The target was a lipocalin-like domain-containing protein from Prevotellaceae.

Target sequence: MRILKLLPLLFGMMLMTACDNNDDEWELSEIEGLQGHWALERVGYFGNPLEFKRGQIVYLFTSDNKMIVNATIDNPPLFKQGIHNYNYKLGTEKITIDGIEFGFRLDGHQMTIVEPGASYDAGGIFDFVKVKK

Starting nanobody, numbered sequentially along the chain: QVQLVESGGGLVQAGGSLRLSCAASGATISDLFITWFRQAPGKEREFVAAVLLDPSFITYLPSVKGRFTISRDNAKNTVYLQMSSLKPEDTAVYYCGGRRFFGFGGPRGIDYWGQGTQVTVSS

The two are predicted to dock like this:
Amino acid sequence: MRILKLLPLLFGMMLMTACDNNDDEWELSEIEGLQGHWALERVGYFGNPLEFKRGQIVYLFTSDNKMIVNATIDNPPLFKQGIHNYNYKLGTEKITIDGIEFGFRLDGHQMTIVEPGASYDAGGIFDFVKVKK
Amino acid sequence: QVQLVESGGGLVQAGGSLRLSCAASGATISDLFITWFRQAPGKEREFVAAVLLDPSFITYLPSVKGRFTISRDNAKNTVYLQMSSLKPEDTAVYYCGGRRFFGFGGPRGIDYWGQGTQVTVSS
């Protein structure tokens, strides 16, 4: 139902292999817990997973219940391109963001968000890793 | 070392019912997204039902919604597919697929596949 659209990478996948500074800027974090920066790494459920370069889409959860999305690619999933603030409320295996209730699991430095009412071919499952800015 | 084993398939008349089981070993079933797929001869494997998180995140193929019910029994480490009002077009091999919440899944986002159980619905 919702169509997941990734950045159209006309030449980027082949020509971007020489870009060496991206991995150095987005180190994995050793600090556990929800608060902090989370890089989206993959999305999908029933087809080939769509994979993202670390840093293309980053969620920041703050202690004052804000989630700040920074999505630098065209047509990002879930939330619109650019930098945007949303309120969140954490629950038991759920997280409500901008009034929408998602499924939620957190395990140390890994997080999964599950889209509500995902259609059987939508993709619906979003895997993040915790990073440092 | 994670294994998923399907059971409960068989031959049934149209309008009948079957309950399929997907039993997990080597992992706790509540740590997996469990999905039922089916594949008829000569056709691509298709999604049937999934239990992602209980109870708010259960999804069905539209053509089986209202006839099939997926459920999870954590004490038995098993996911069930209760199939009712079966039709000849439900004839297929039914597969249980598992995906970790925090895994980087294989092709199609599924980490583990069962070997399948045959369901045949006669008219």

All structures and outcomes described here were computed, and none was confirmed by experiment.

Design 1 swapped F to I at position 33 in the binder's CDR1 and F to G at position 104 in CDR3. Predicted affinity was higher than at the start, making this design the incumbent. F33 had packed against target Y45, T112 and I125, whereas the smaller I33 kept only I125. Binder F104 had rested on target R42, which glycine only grazed. The lost contacts did not explain the gain, although removing bulk may have let the loops settle more favorably.

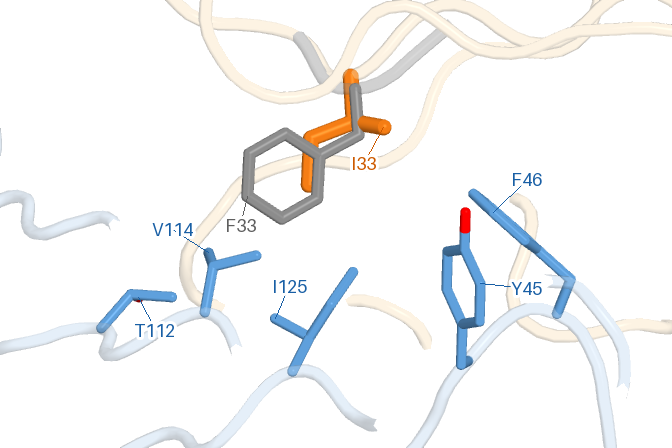
F to I at position 33 near target Y45, T112 and I125, with the old side chain gray, the new one orange and target residues blue. In every panel, a dashed line is a polar contact in that particular model; the text counts only contacts that most of the models share.

Design 2 made two swaps in CDR2, L to F at position 53 and F to Y at position 57. The pair was predicted to destabilize the complex, and the incumbent stayed. Binder L53 had lain against target G103 and V114, and F57 against target F102 and G103. The variant could not be placed reliably, but a bulkier ring or an added hydroxyl may have fitted poorly so near the exposed backbone of a glycine.

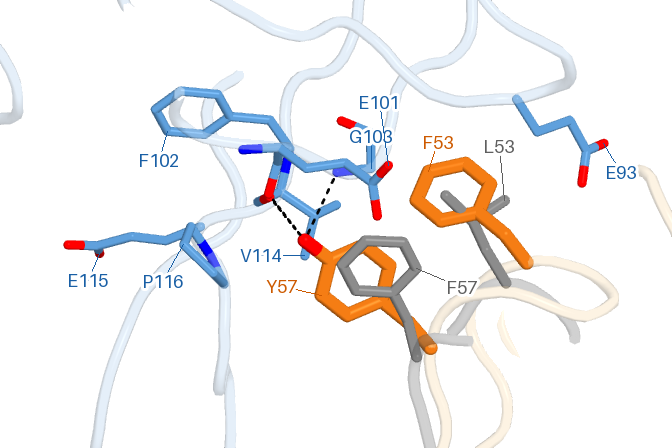
L to F at position 53 and F to Y at position 57, near target F102, G103 and V114.

Design 3 combined L to I at position 52 and S to E at position 56, both in CDR2, with F to L at position 101 in CDR3. Its predicted affinity was lower than the incumbent's. In the incumbent, L52 contacted target Y45 and I125, and S56 hydrogen-bonded to target K94. Binder F101 packed on target R105 and T112 and made a backbone hydrogen bond to T112. Leucine lacks that flat aromatic face, but with no dependable pose, the loss could not be traced to one swap.

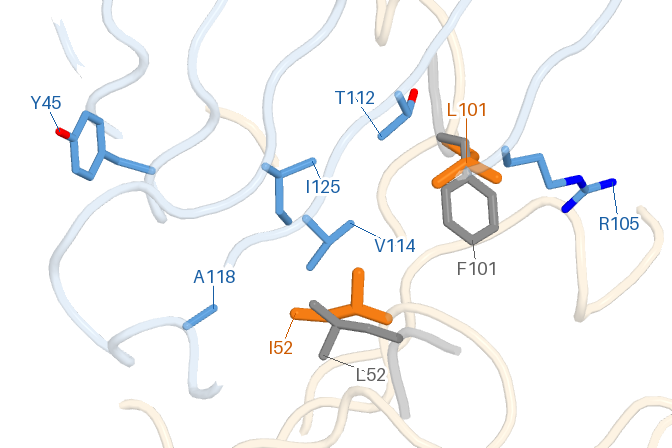
L to I at position 52 and F to L at position 101, near target Y45, R105, T112 and I125.

Design 4 changed F to H at position 101 and F to L at position 102. Predicted affinity fell far below the incumbent's. Binder F102 had covered target R105, D107, Q110, M111 and T112, beside the patch held by F101. The new binding geometry was uncertain. Making one ring smaller and more polar while removing its neighbor may have loosened the hold of CDR3 on these strands.

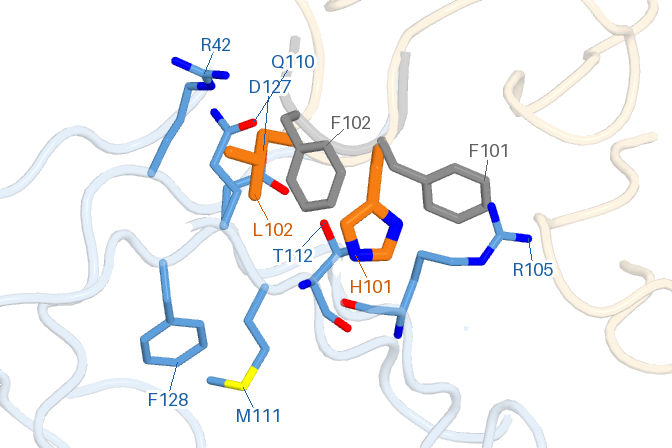
F to H at position 101 and F to L at position 102, laid onto the incumbent's pose near target R105, Q110 and T112.

Design 5 carried A to L at position 50 in CDR2, F to Y at position 101 and F to L at position 102. These swaps were predicted to destabilize the complex strongly, and no reliable pose emerged. Binder A50 had only brushed target Y45. Tyrosine preserved a ring at 101, so aromatic character there was not enough in this combination. Its hydroxyl, the larger residue at 50 or the leucine at 102 could each have contributed.

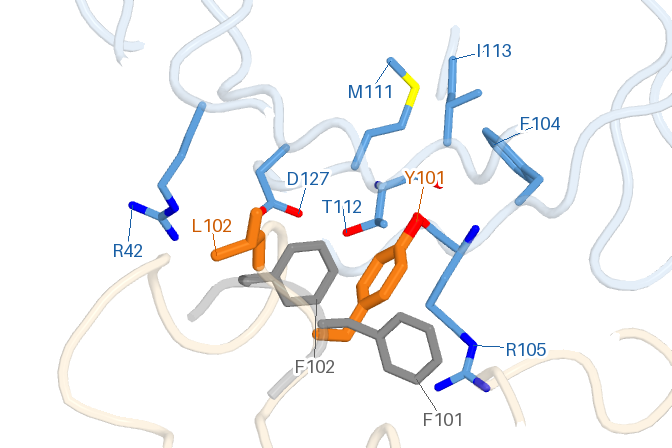
F to Y at position 101 and F to L at position 102, laid onto the incumbent's pose near target R105, M111 and T112.

In design 6, the swaps were D to S at position 31 in CDR1, F to L at position 101 and R to L at position 108 in CDR3. Predicted affinity was much lower than the incumbent's. Binder D31 had formed a salt bridge with target R105, while R108 had only skimmed target F46 and G47. The variant's placement was unresolved, but removing both a counter-charge and an aromatic partner from target R105 was a plausible cause.

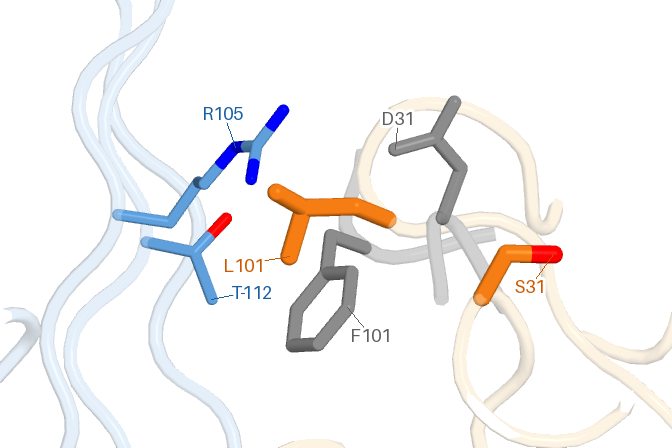
D to S at position 31 and F to L at position 101, near target R105 and T112.

Design 7 introduced L to F at position 52, F to Y at position 102 and G to L at position 106 in CDR3. A large destabilization was predicted relative to the incumbent. Binder G106 had made no consistent contact, whereas L52 and F102 already sat against the target. Every swap added bulk, which suggested crowding or lost loop flexibility, though no trustworthy pose was available to check this.

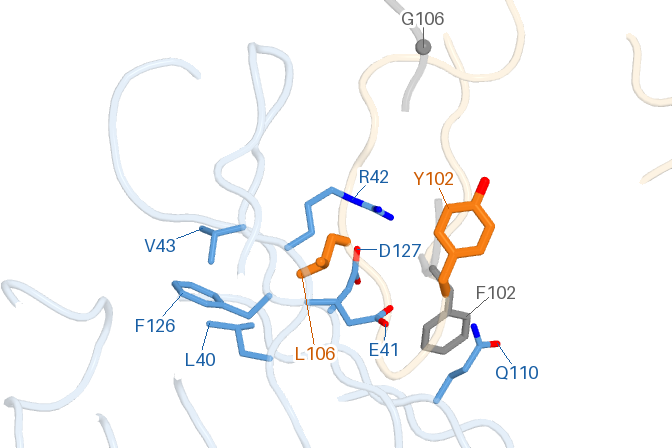
F to Y at position 102 and G to L at position 106, laid onto the incumbent's pose near target R42, Q110 and D127.

Design 8 swapped L to S at position 52 and F to R at position 57. Predicted affinity again dropped well below the incumbent's, with no settled binding mode. The original side chains had given CDR2 nonpolar contacts, L52 with target Y45 and I125 and F57 with target F102 and G103. A small polar residue and a charged one probably suited these surfaces poorly.

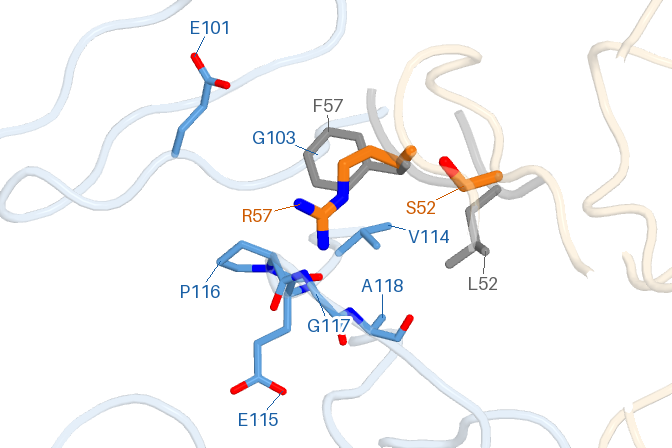
L to S at position 52 and F to R at position 57, laid onto the incumbent's pose near target G103, V114 and P116.

Design 9 paired S to Y at position 30 in CDR1 with R to K at position 108. Predicted affinity was essentially unchanged, so the incumbent was retained. Y30 kept the serine's backbone hydrogen bond to target R105, packed on target E93 and R105, and added a hydrogen bond to E93. Binder F102 also reached target L106, while K108 remained as peripheral as the arginine. The extra contacts brought no clear benefit, perhaps because exposed polar groups already interact well with water.

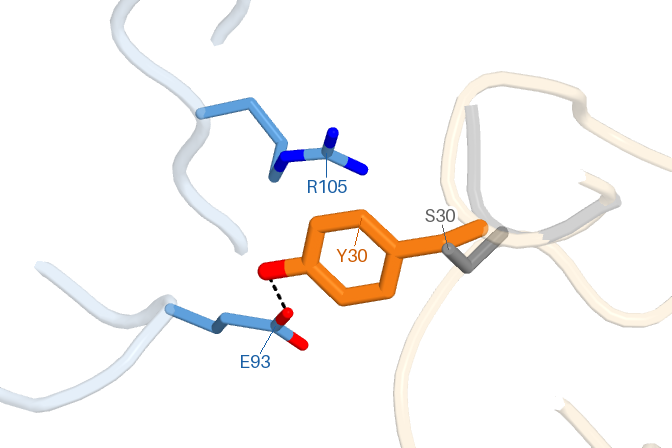
S to Y at position 30, beside target E93 and R105.

Design 10 combined L to I at position 52, F to P at position 102 and R to S at position 108. It was predicted to stabilize the complex and became the incumbent. I52 kept target I125 and traded Y45 for V114, while binder R99 now packed on target Y45. P102 retained the phenylalanine's contacts except target T112, and S108 lightly touched target Y45 and G47. An aromatic ring was therefore dispensable at 102, where proline may have stiffened the loop in a useful shape. Isoleucine at 52 had also appeared in design 3, so that earlier loss probably arose from the accompanying swaps.

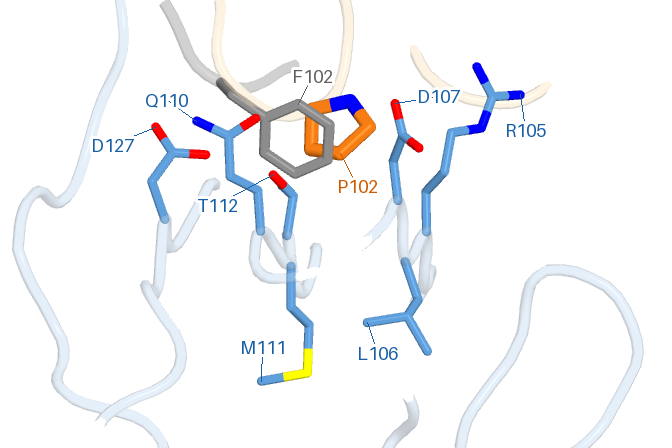
F to P at position 102, near target R105, D107, Q110 and M111.

Design 11 changed G to W at position 109 and I to Y at position 110, both in CDR3. Predicted affinity rose, and both swaps were carried forward. G109 had merely grazed target Y45, but W109 spread across target R42, V43, G44, Y45, P49, I125 and D127 and hydrogen-bonded to the Y45 backbone. Y110 also bonded to that backbone and packed on target F46, which isoleucine had scarcely reached. Elsewhere, binder I52 replaced R99 against target Y45, and binder I33 and L53 picked up target I125 and E93, respectively. The broad indole ring seemed well suited to the surface over target G44, though the two swaps were not tested separately.

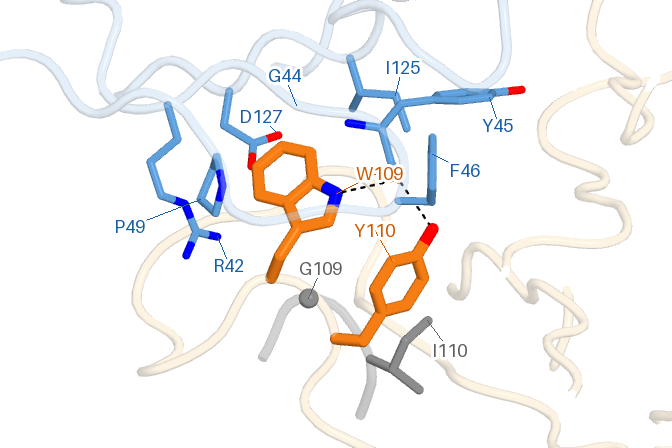
G to W at position 109 and I to Y at position 110, near target R42, G44, Y45, F46 and I125.

Design 12 made three CDR3 swaps: G to R at position 104, P to G at position 107 and D to A at position 111. The complex was predicted to be more stable, and this design replaced the incumbent. R104 packed on target Q110 in place of the glycine's backbone hydrogen bond. G107 formed a backbone hydrogen bond to target R42, where proline had made no steady contact, and position 111 stayed out of the interface. Binder G103 lost its bond to target Q110, and framework F47 left target Y120. Glycine's flexibility may have let the loop approach R42, but no swap could be credited alone.

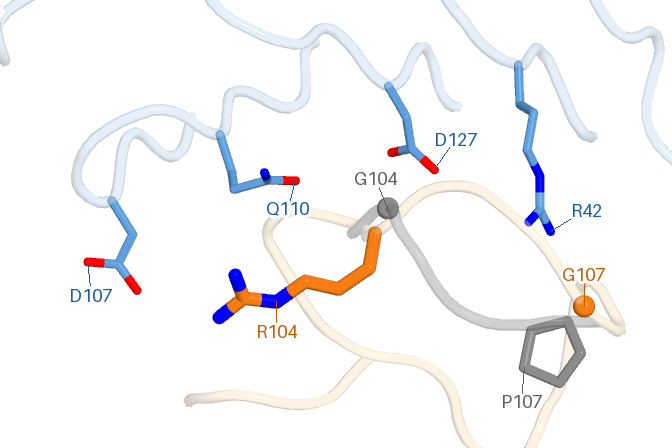
G to R at position 104 and P to G at position 107, near target R42 and Q110.

Design 13 swapped D to T at position 31 and F to D at position 101. Predicted affinity was far lower than the incumbent's. By this stage D31 made only marginal contact with target R105, whereas binder F101 packed on target R105, T112 and V114 and made a backbone hydrogen bond to R105. No reliable structure resulted. Losing the ring was the likelier cause, since aspartate could pair with arginine but could not replace the nonpolar packing.

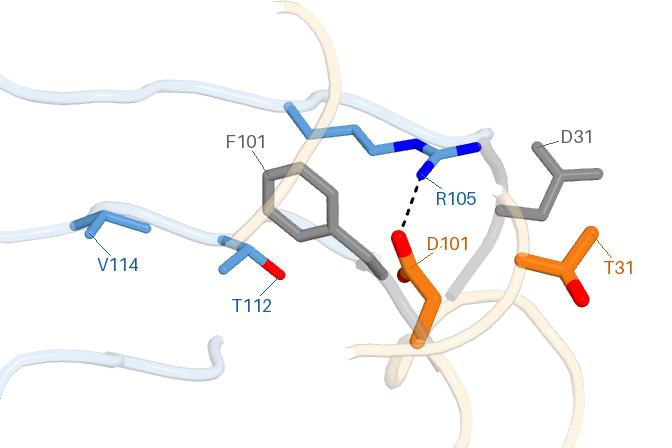
D to T at position 31 and F to D at position 101, near target R105, T112 and V114.

Design 14 tested R to I at position 99 and G to Y at position 105, both in CDR3. The swaps were predicted to destabilize the incumbent complex markedly and left the pose in doubt. Binder R99 had formed a salt bridge with target D127 despite lying near the like-charged target R42, and G105 had brushed target E41 and R42. Any relief from repulsion was apparently outweighed by the lost salt bridge, the added tyrosine bulk, or both.

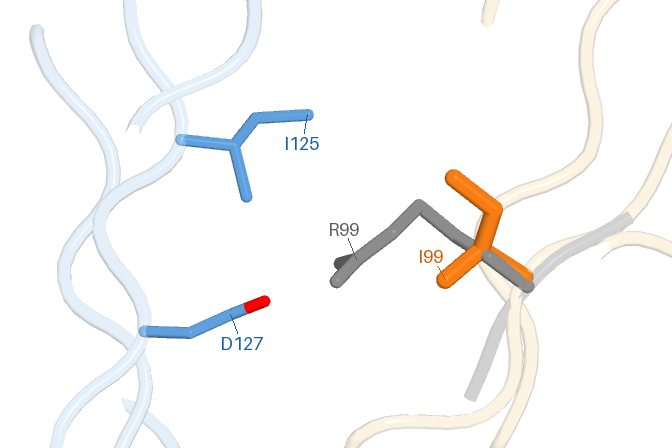
R to I at position 99, laid onto the incumbent's pose near target I125 and D127.

Design 15 introduced F to G at position 101 and G to H at position 107. Much lower affinity was predicted than for the incumbent, and the binder could not be positioned with confidence. Glycine removed the side chain that had covered target R105, T112 and V114. Histidine may also have disfavored the loop shape that let binder G107 bond to target R42.

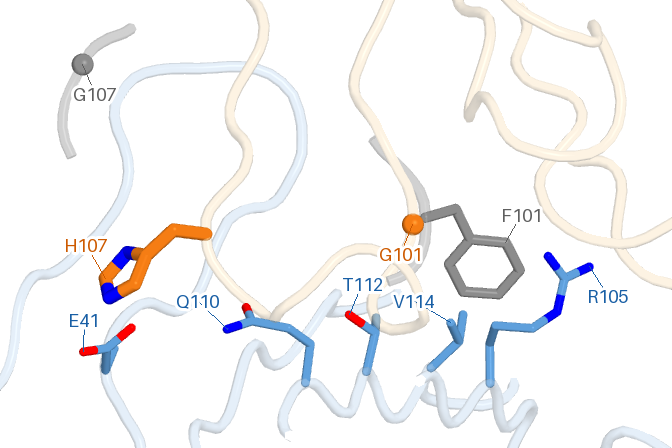
F to G at position 101 and G to H at position 107, laid onto the incumbent's pose near target R105, T112 and V114.

Design 16 restored two starting residues, with R to F at position 104 and W to G at position 109. Predicted affinity fell sharply from the incumbent's. F104 extended beyond target Q110 to E41, R42, D127, F128 and V129, but G109 kept none of the tryptophan's contacts. Binder P102 gained target L106, and both it and binder G103 lost target T112. The phenylalanine's wider footprint did not compensate, which pointed to W109 as an anchor, although F104 may itself have displaced the loop.

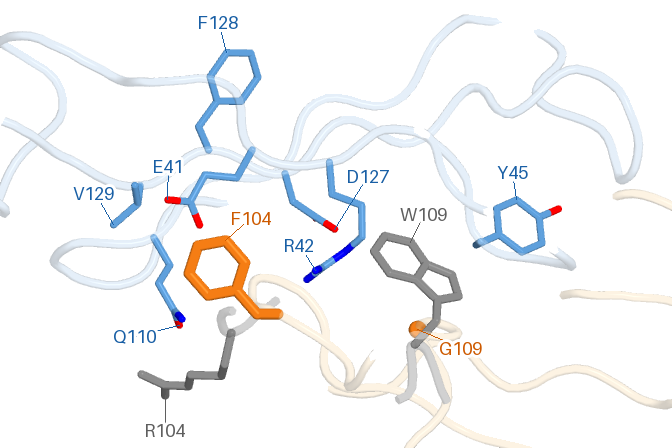
R to F at position 104 and W to G at position 109, near target E41, R42, Q110 and D127.

Design 17 swapped W to S at position 109 and Y to V at position 110. It was predicted to destabilize the complex greatly relative to the incumbent and gave no dependable pose. Y110 had by then retained only a slight contact with target Y45, whereas W109 still spanned target R42, V43, G44, P49, I125 and D127. As in design 16, the missing indole was the most likely explanation.

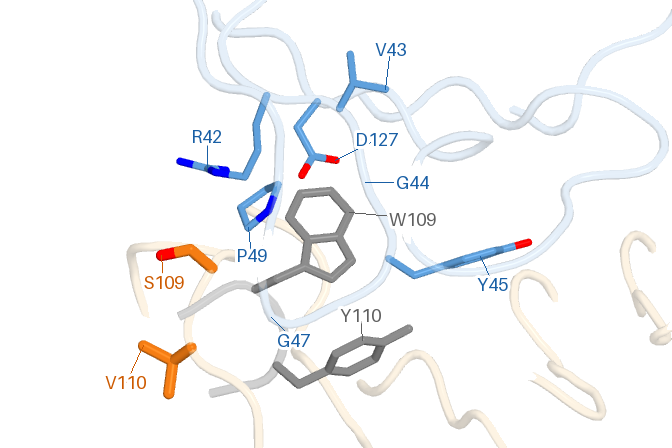
W to S at position 109 and Y to V at position 110, laid onto the incumbent's pose near target R42, G44, Y45 and P49.

Design 12 was the best overall, with a confidently modelled interface and much higher predicted affinity than the starting nanobody. It differed from the start at I33, I52, P102, R104, G107, S108, W109, Y110 and A111.

Final sequence: QVQLVESGGGLVQAGGSLRLSCAASGATISDLIITWFRQAPGKEREFVAAVILDPSFITYLPSVKGRFTISRDNAKNTVYLQMSSLKPEDTAVYYCGGRRFPGRGGGSWYAYWGQGTQVTVSS

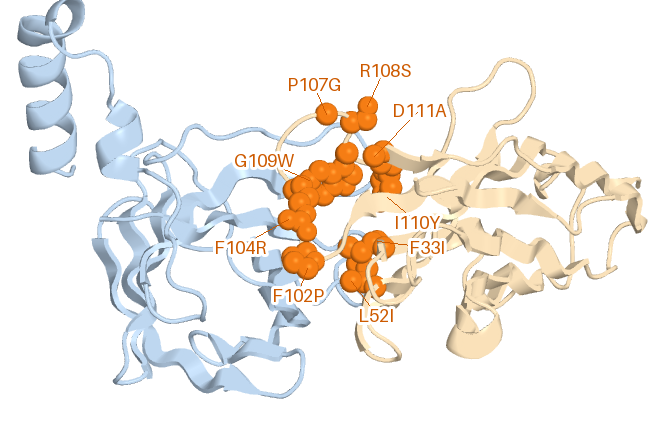
The final complex, with the target pale blue, the binder pale orange and side chains that differ from the start shown as orange spheres.

The predictions favored a binder that held the target's strands mainly through CDR3, with tryptophan at 109 over target R42 to G44 and I125, and phenylalanine at 101 against target R105, T112 and V114. They also favored arginine at 99 opposite target D127, a compact proline at 102 by target D107 and Q110, and glycines at 106 and 107, whose backbones bonded to target R42. Nonpolar side chains supported this core, with I33 and I52 on target I125, and L53 and F57 around target G103. Extra polar contacts from position 30 offered no evident advantage.

The predictions disfavored designs that replaced F101, W109 or R99, made CDR2 positions 52 and 57 polar, or put bulky residues in place of the glycines at 105 to 107. Because every swap was made alongside others, these preferences remained inferences from combinations.